# Side-chain replacements in a minibinder against a YCII-related protein

The target, a YCII-related domain-containing protein from Cyanobacteriota: MPWFIKRETLRCSGAKMRQTIAEHHDWVHRLRAEGVSISSGYLVDGQGTPGGGGLLLLQASDYRSAEALILQDPMVRSGQVDWQLHQWVAAVGQLNAT

The starting minibinder, 79 residues long: MLRALVEEFFENNGRVPQALHEALKAAVAEEDPEDPTARLVAVLIEDAENGIGAYDDDPEFLRNFREALKTGDVDFFNR

Structure prediction before any mutation:
């Protein structure tokens, strides 16, 4: 099953996003409980400093199916993030996320 | 120890690398949970753990947060 990557960055102060982030984590947990291969994290720099934005990894049948899930994401629905969705196509190796 | 780490936060222009994050967590854990500074810093710690908090491009936030620490304004993050 193909892997997709959603990258996101905040348009507003992160201080205003605490509730939305909590809802996002709950949404990811619900999908995982339903058997969806989905993992949510954030990016840090070489010293471990946050600010690199969010990264969501998911499996779906195709791009439209991945996008349909992403449009349910509380972060996306908030209108407060810039986001991009791409398929990750393995050239070498594979992803084994659980 | 918490005061020195808070000054390091401002010296870093609101950037919280992993080493400072760990030190802040340890220092807050040793404080009175009702101490206003500990409560304000606990929000910064939670923000960083959720991927929030490169504040280095927001000098207005940093100035206002420093004032909140001085006055014990525990509702600062709710404004």
């Amino acid at each position: 099953m193909p892997w997709f990557i959603k990258r996101e960055t905040l348009r507003c102060s992160g201080a205003k996003m605490r509730q939305t982030i909590a809802e996002h984590h709950d949404w990811v947990h619900r999908l995982r409980a339903e058997g969806v291969s989905i993992s949510s994290g954030y990016l840090v720099d070489g010293q471990g400093t946050p600010g690199g934005g969010g990264l969501l990894l998911l499996q779906a049948s195709d791009y439209r199916s991945a996008e349909a899930l992403i449009l349910q994401d509380p972060m996306v629905r908030s209108g407060q993030v810039d986001w991009q969705l791409h398929q990750w196509v393995a050239a070498v190796g594979q992803l084994n996320a659980t | 120890m918490l005061r020195a780490l808070v000054e390091e936060f401002f010296e870093n222009n609101g950037r919280v690398p992993q080493a400072l994050h760990e030190a802040l967590k340890a220092a807050v854990a040793e404080e009175d949970p009702e101490d206003p500074t500990a409560r304000l810093v606990a929000v910064l710690i939670e923000d960083a753990e959720n991927g929030i908090g490169a504040y280095d491009d927001d000098p207005e936030f940093l100035r206002n947060f420093r004032e909140a620490l001085k006055t014990g304004d525990v509702d600062f993050f709710n404004r």

The target site combined a helical surface (Gly14, Ala15, Arg18, Ile21, His25), Tyr42 on a strand, and a loop spanning Gln47 to Gly51. At the start, binder Asp47 formed a salt bridge with target Arg18, while binder Ile52 lay against target Gly14 and Ile21. Binder Arg15, Pro17 and Gln18 met the target loop.

Every effect reported here rests on a computed assessment of a predicted complex, so neither structures nor outcomes were measured. Each variant was made from, and compared with, the best design so far, called the reference.

## E49M+F77Y

With E49M+F77Y swapped in, the design was predicted to bind about as well as the reference. Binder Glu49, in helix 3, had made a backbone hydrogen bond to target Tyr42, which methionine only grazed. Loop residue Phe77 had rested on target Arg18, which tyrosine hardly reached. Neither original side chain seemed essential, but the replacements were not kept.

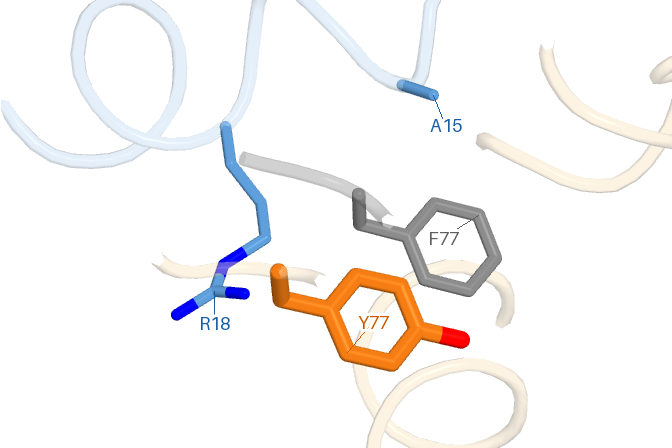
F77Y near target Ala15 and Arg18, with the old side chain gray, the new one orange and target residues blue. In every panel, a dashed line is a polar contact in that particular model; only those that persist from model to model count as bonds in the text.

## E49D+I52T

The E49D+I52T variant looked like a far worse binder in the prediction. It had no reliable placement on the target, so new contacts could not be read. Threonine is smaller and more polar than isoleucine and probably covered target Gly14 and Ile21 poorly, though the aspartate near target Tyr42 may have contributed.

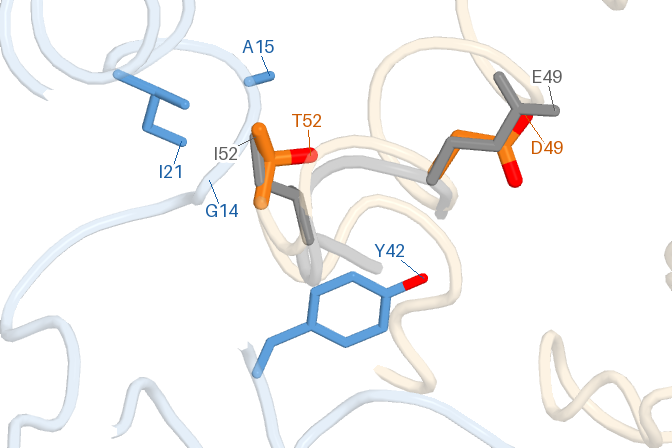
I52T and E49D overlaid on the reference pose, with target Gly14, Ala15, Ile21 and Tyr42.

## N50L+A54M

Against the target, the N50L+A54M variant was predicted to perform far worse, with no dependable binding arrangement. Binder Asn50, in helix 3, had skimmed target His25 and Tyr42, and loop residue Ala54 had skimmed target Pro50 and Gly51. A light contact need not mean spare room, and either new side chain may have fitted badly.

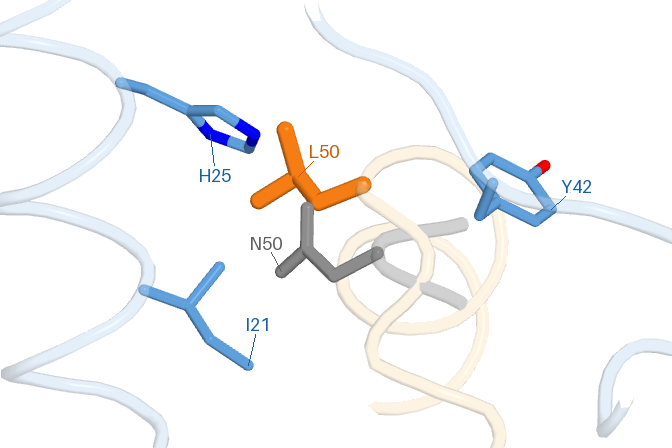
N50L with target Ile21, His25 and Tyr42.

## D47E

Swapping in D47E gave a much weaker predicted binder whose position on the target was uncertain. Glutamate kept the charge that Asp47, in helix 3, had paired with target Arg18, but added a methylene group. Charge alone was apparently not enough, and the longer reach may have misplaced the carboxylate.

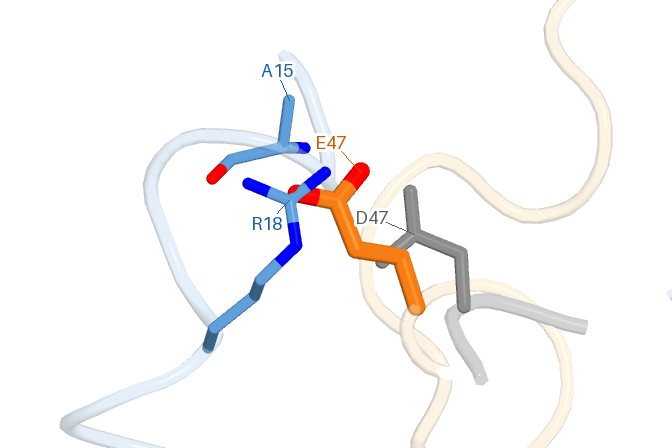
D47E overlaid on the reference pose, with target Ala15 and Arg18.

## N50I+K70E

The N50I+K70E variant looked like a better binder in the prediction and became the reference. Where Asn50 had only brushed the target, Ile50 settled against its Ile21 and His25, plausibly because a branched hydrocarbon suited those surfaces better than an amide. Binder position 70, in helix 4, had no lasting contact before or after. The contacts pointed to Ile50, but neither replacement was tested alone.

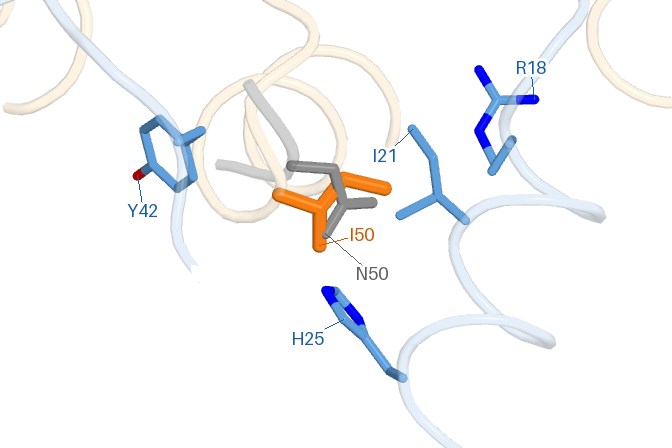
N50I with target Arg18, Ile21, His25 and Tyr42.

## Y55R

The Y55R variant performed far worse than the reference in the modelling and could not be placed with confidence. Binder Tyr55, in a loop, had covered target Ala15. Arginine removed the ring from that methyl group and brought positive charge toward target Lys16 and Arg18, either of which could explain the loss.

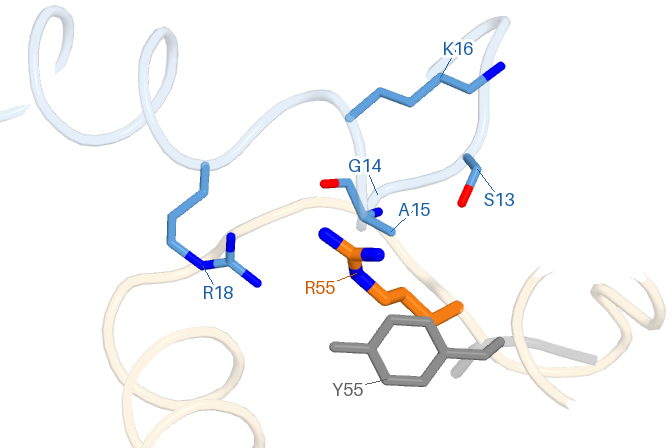
Y55R overlaid on the reference pose, with target Ala15, Lys16 and Arg18.

## E31L+D47L

With E31L+D47L, the design ended up a stronger predicted binder, and both replacements were carried forward. Leu47 gave up the salt bridge and lay against target Ala15 and Arg18, while binder Val43 also gained contact with Arg18. Arginine has a hydrocarbon stem beneath its charged tip, so nonpolar neighbors can suit it. Binder loop position 31 had no consistent contact either way, although an indirect contribution remained possible.

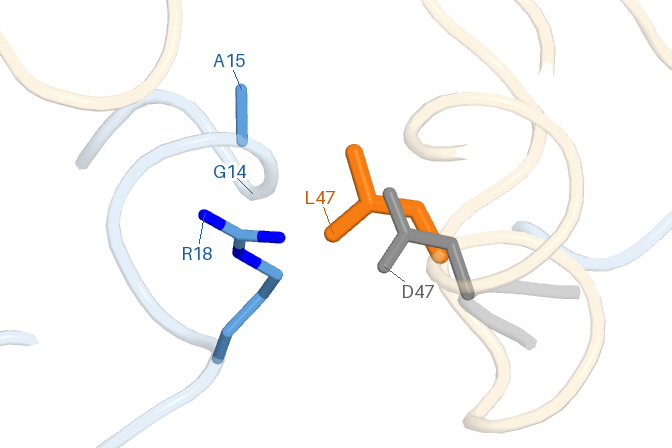
D47L with target Gly14, Ala15 and Arg18.

## L47D+N78D

The L47D+N78D variant looked like a worse binder when modelled. Asp47 recovered the salt bridge to target Arg18 but lost target Ala15, and binder loop position 78 lost its faint touch on Arg18. Binder Val43 and Glu46 also lost their packing and salt bridge, respectively, with that arginine. New contacts from binder Ala48, Asp58 and Phe77 did not compensate. This fitted a preference for leucine at 47, though N78D could have shared the blame.

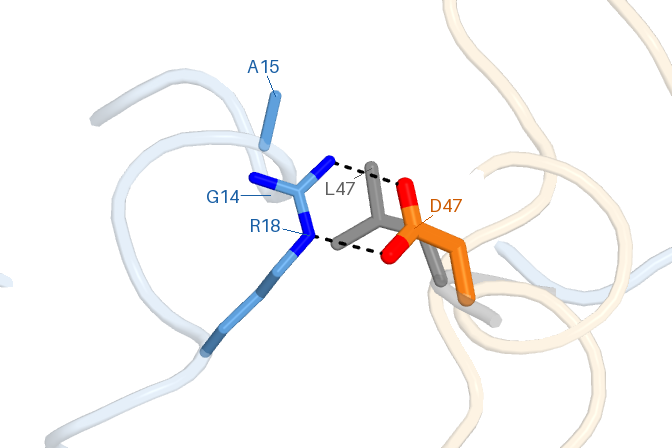
L47D with target Gly14, Ala15 and Arg18.

## A54S

Against the target, the A54S variant was predicted to perform better, and it became the reference. Like alanine, serine in this binder loop only brushed target Thr49, Pro50 and Gly51, so the local contacts did not explain the gain. Elsewhere, binder Asn78 acquired a hydrogen bond to target Arg18, perhaps through a small shift in how the binder sat.

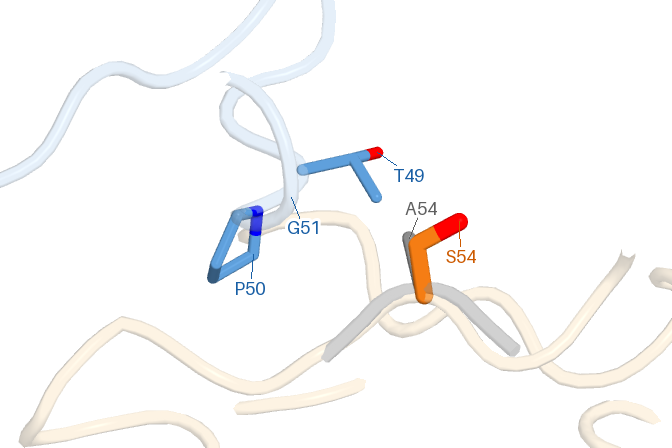
A54S with target Thr49, Pro50 and Gly51.

## V16D+E49K

Introducing V16D+E49K left a far weaker predicted binder with no trustworthy pose. Binder loop residue Val16 had lightly touched target Gly48, Thr49 and Pro50, which offer an aspartate no countercharge. Lysine meanwhile reversed the binder's charge near target Tyr42. The two effects could not be separated.

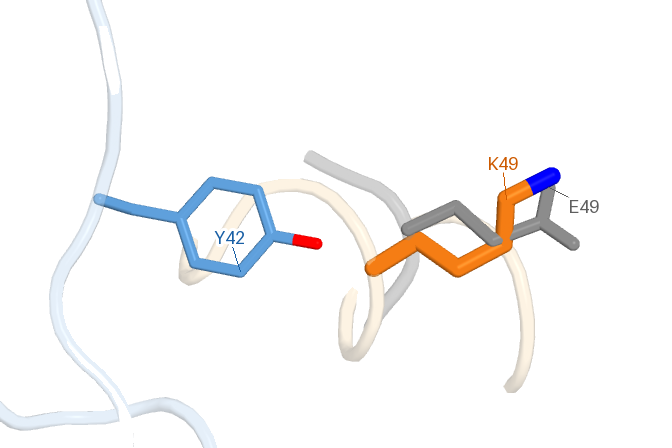
E49K overlaid on the reference pose, with target Tyr42.

## L47A

The L47A variant looked like a far worse binder in the calculation. Alanine kept neither of leucine's contacts with target Ala15 and Arg18, and binder Ile50 and Asn78 also lost hold of Arg18. New contacts, including binder Ile52 against that arginine and a hydrogen bond from Ser54 to the backbone of target Pro50, did not rescue it. A methyl group apparently offered neither leucine's reach nor aspartate's charge pairing.

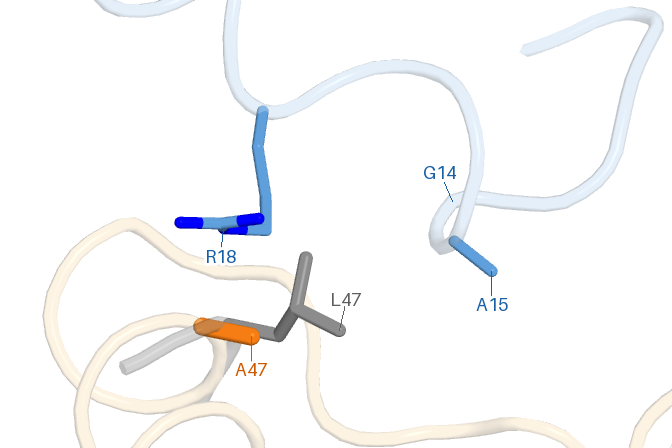
L47A with target Gly14, Ala15 and Arg18.

## G53M

Against the target, the G53M variant was computed to perform far worse, and its placement was unresolved. Binder Gly53 had sat in a loop, just touching target Thr49 and Pro50. Glycine takes little room and allows unusual backbone angles, so methionine may have crowded the interface or distorted the loop.

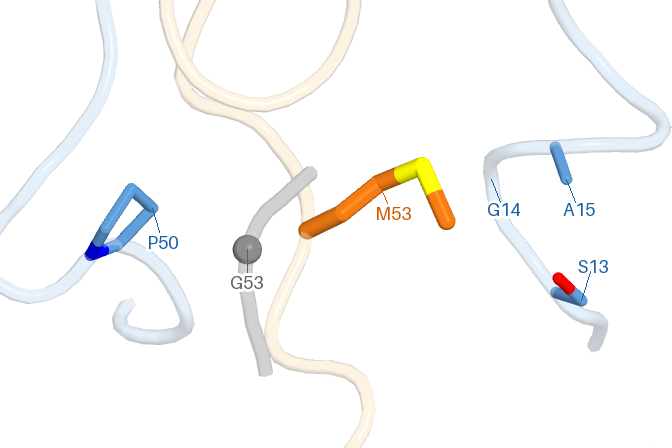
G53M with target Ser13, Gly14, Ala15 and Pro50.

## E49R+D58T

With E49R+D58T swapped in, predicted binding was much weaker and no clear pose emerged. Binder loop residue Asp58 had hydrogen-bonded to target Ser13, a bond that neutral, branched threonine might not reproduce. Arginine again put a positive charge at binder position 49, but the accompanying replacement left its role unsettled.

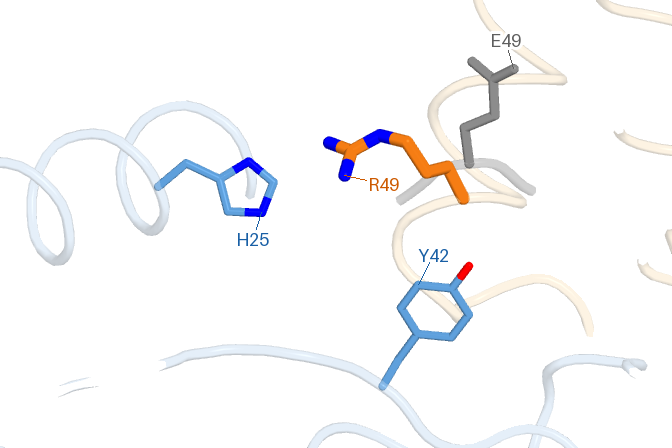
E49R with target His25 and Tyr42.

## S54M+F61P

The S54M+F61P variant looked like a far poorer binder in the prediction, with no reliable geometry. Binder Phe61 had leaned on target Ala15 from helix 4. Proline removed that ring and, lacking a backbone amide hydrogen, may have disturbed the helix. Methionine at 54 may also have been too large beside target Thr49 to Gly51.

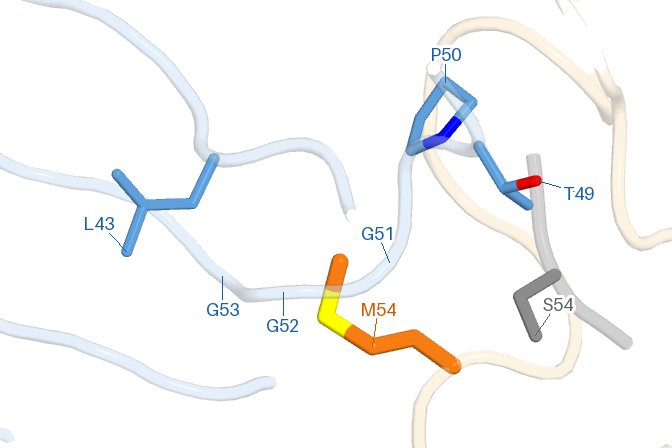
S54M overlaid on the reference pose, with target Thr49, Pro50 and Gly51.

## A48L+G51H

The A48L+G51H variant was predicted to perform far worse than the reference and found no convincing position. Binder Ala48, in helix 3, and Gly51, in the following loop, had both grazed target Tyr42 and Pro50. Their small size probably allowed a close approach that one or both larger side chains blocked.

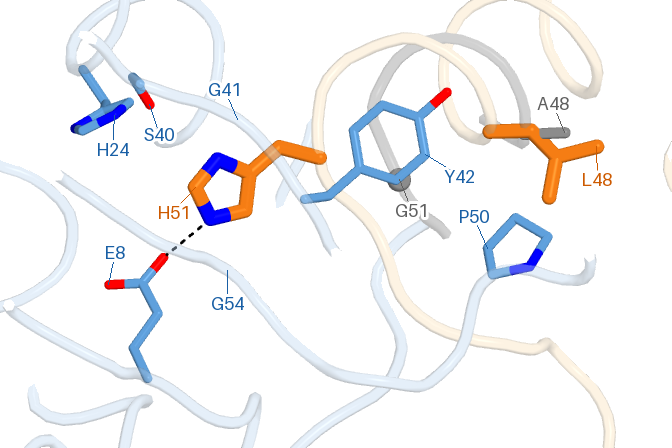
G51H and A48L with target His24, Tyr42 and Pro50.

## G53E+F61Q

Swapping in G53E+F61Q produced a far weaker predicted binder whose contacts could not be trusted. Glutamate added bulk and charge beside target Thr49 and Pro50, while glutamine put a polar amide where a ring had met target Ala15. Given G53M, losing the glycine might have been enough by itself.

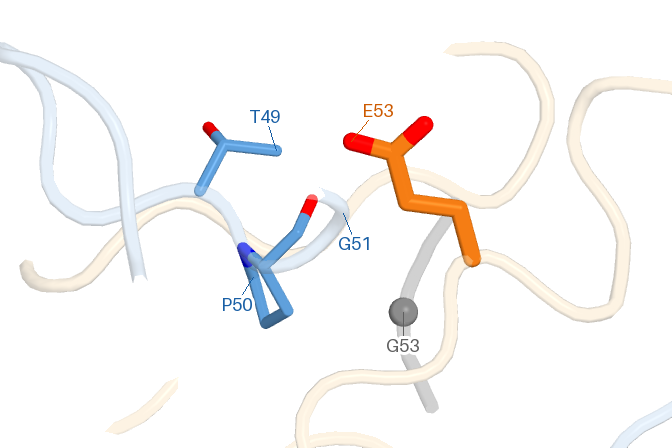
G53E with target Thr49, Pro50 and Gly51.

## I50L+F61Y

The I50L+F61Y variant looked like a much worse binder when modelled. In the current reference, binder Ile50 touched target Arg18 and Ile21, and leucine kept only Ile21. Tyr61 lay against target Ser13 instead of Ala15, and binder Asp58 lost its hydrogen bond to that serine. Moving a branch point, adding a hydroxyl, or both seemed enough to upset the fit.

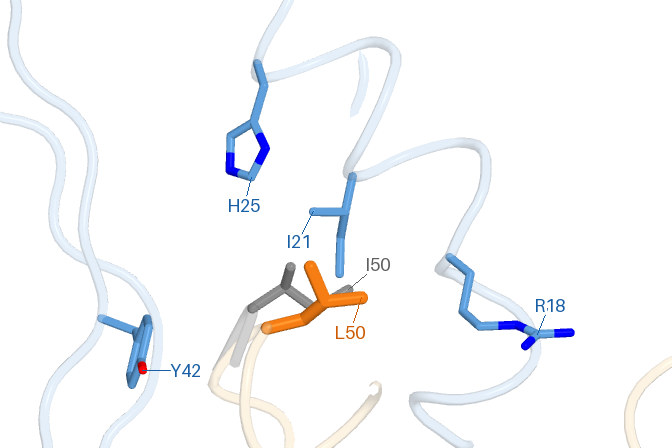
I50L with target Arg18, Ile21, His25 and Tyr42.

## V16L+I50Q

Against the target, the V16L+I50Q variant was predicted to perform worse. Binder Leu16 skimmed target Gly48 to Pro50 much as valine had, whereas Gln50 kept target Ile21 but lost Arg18. Losing isoleucine's compact nonpolar shape was the likelier cause, though it was not isolated.

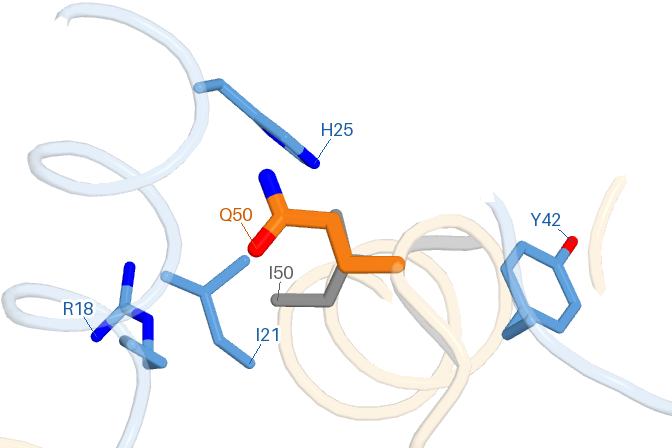
I50Q with target Arg18, Ile21, His25 and Tyr42.

## The resulting design

The best design carried E31L+D47L+N50I+A54S+K70E. It was predicted to bind far better than the start, with a confidently modelled interface.

Its sequence: MLRALVEEFFENNGRVPQALHEALKAAVAELDPEDPTARLVAVLIELAEIGIGSYDDDPEFLRNFREALETGDVDFFNR

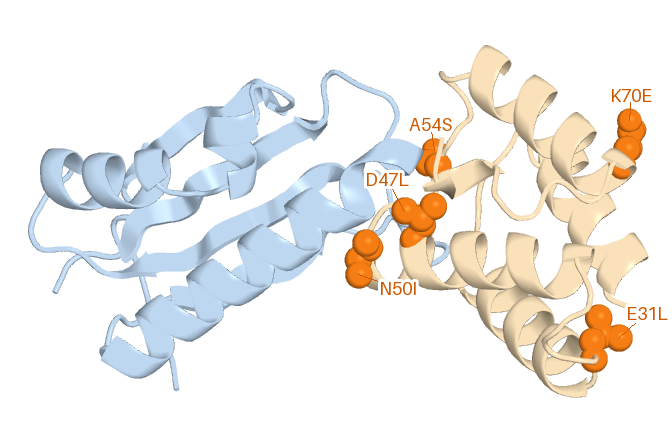
The whole final complex, with the target pale blue, the binder pale orange and side chains that differ from the start as orange spheres.

## What this target wants from a binder

The predictions favored well-fitted nonpolar side chains over target Gly14, Ala15, Arg18 and Ile21. On the binder, that meant leucine at 47, isoleucine at 50 and 52, valine at 43, and the rings of Tyr55, Phe61 and Phe77 around target Ala15. Single replacements supported Leu47 and Tyr55 most directly, while the rest depended on paired replacements or contacts alone.

Polar contacts completed the modelled interface. Binder Glu46 and Asn78 engaged target Arg18, and binder Asp58 bonded to target Ser13. Backbone hydrogen bonds joined binder Gln18 and Glu49 to target Gln47 and Tyr42, respectively, with binder Arg15 and Pro17 resting on the target loop. Close to target Pro50, the predictions favored small binder residues: Ala48, Gly51, Gly53 and Ser54.

They argued against bulk at those small positions, alanine or glutamate at 47, and arginine at 55. Variants that replaced Ile50, Ile52 or Phe61, or put aspartate, lysine or arginine at 49, also lost predicted binding, though always alongside another replacement. Even conservative replacements deserved caution, because exact shape appeared to matter as much as chemical class.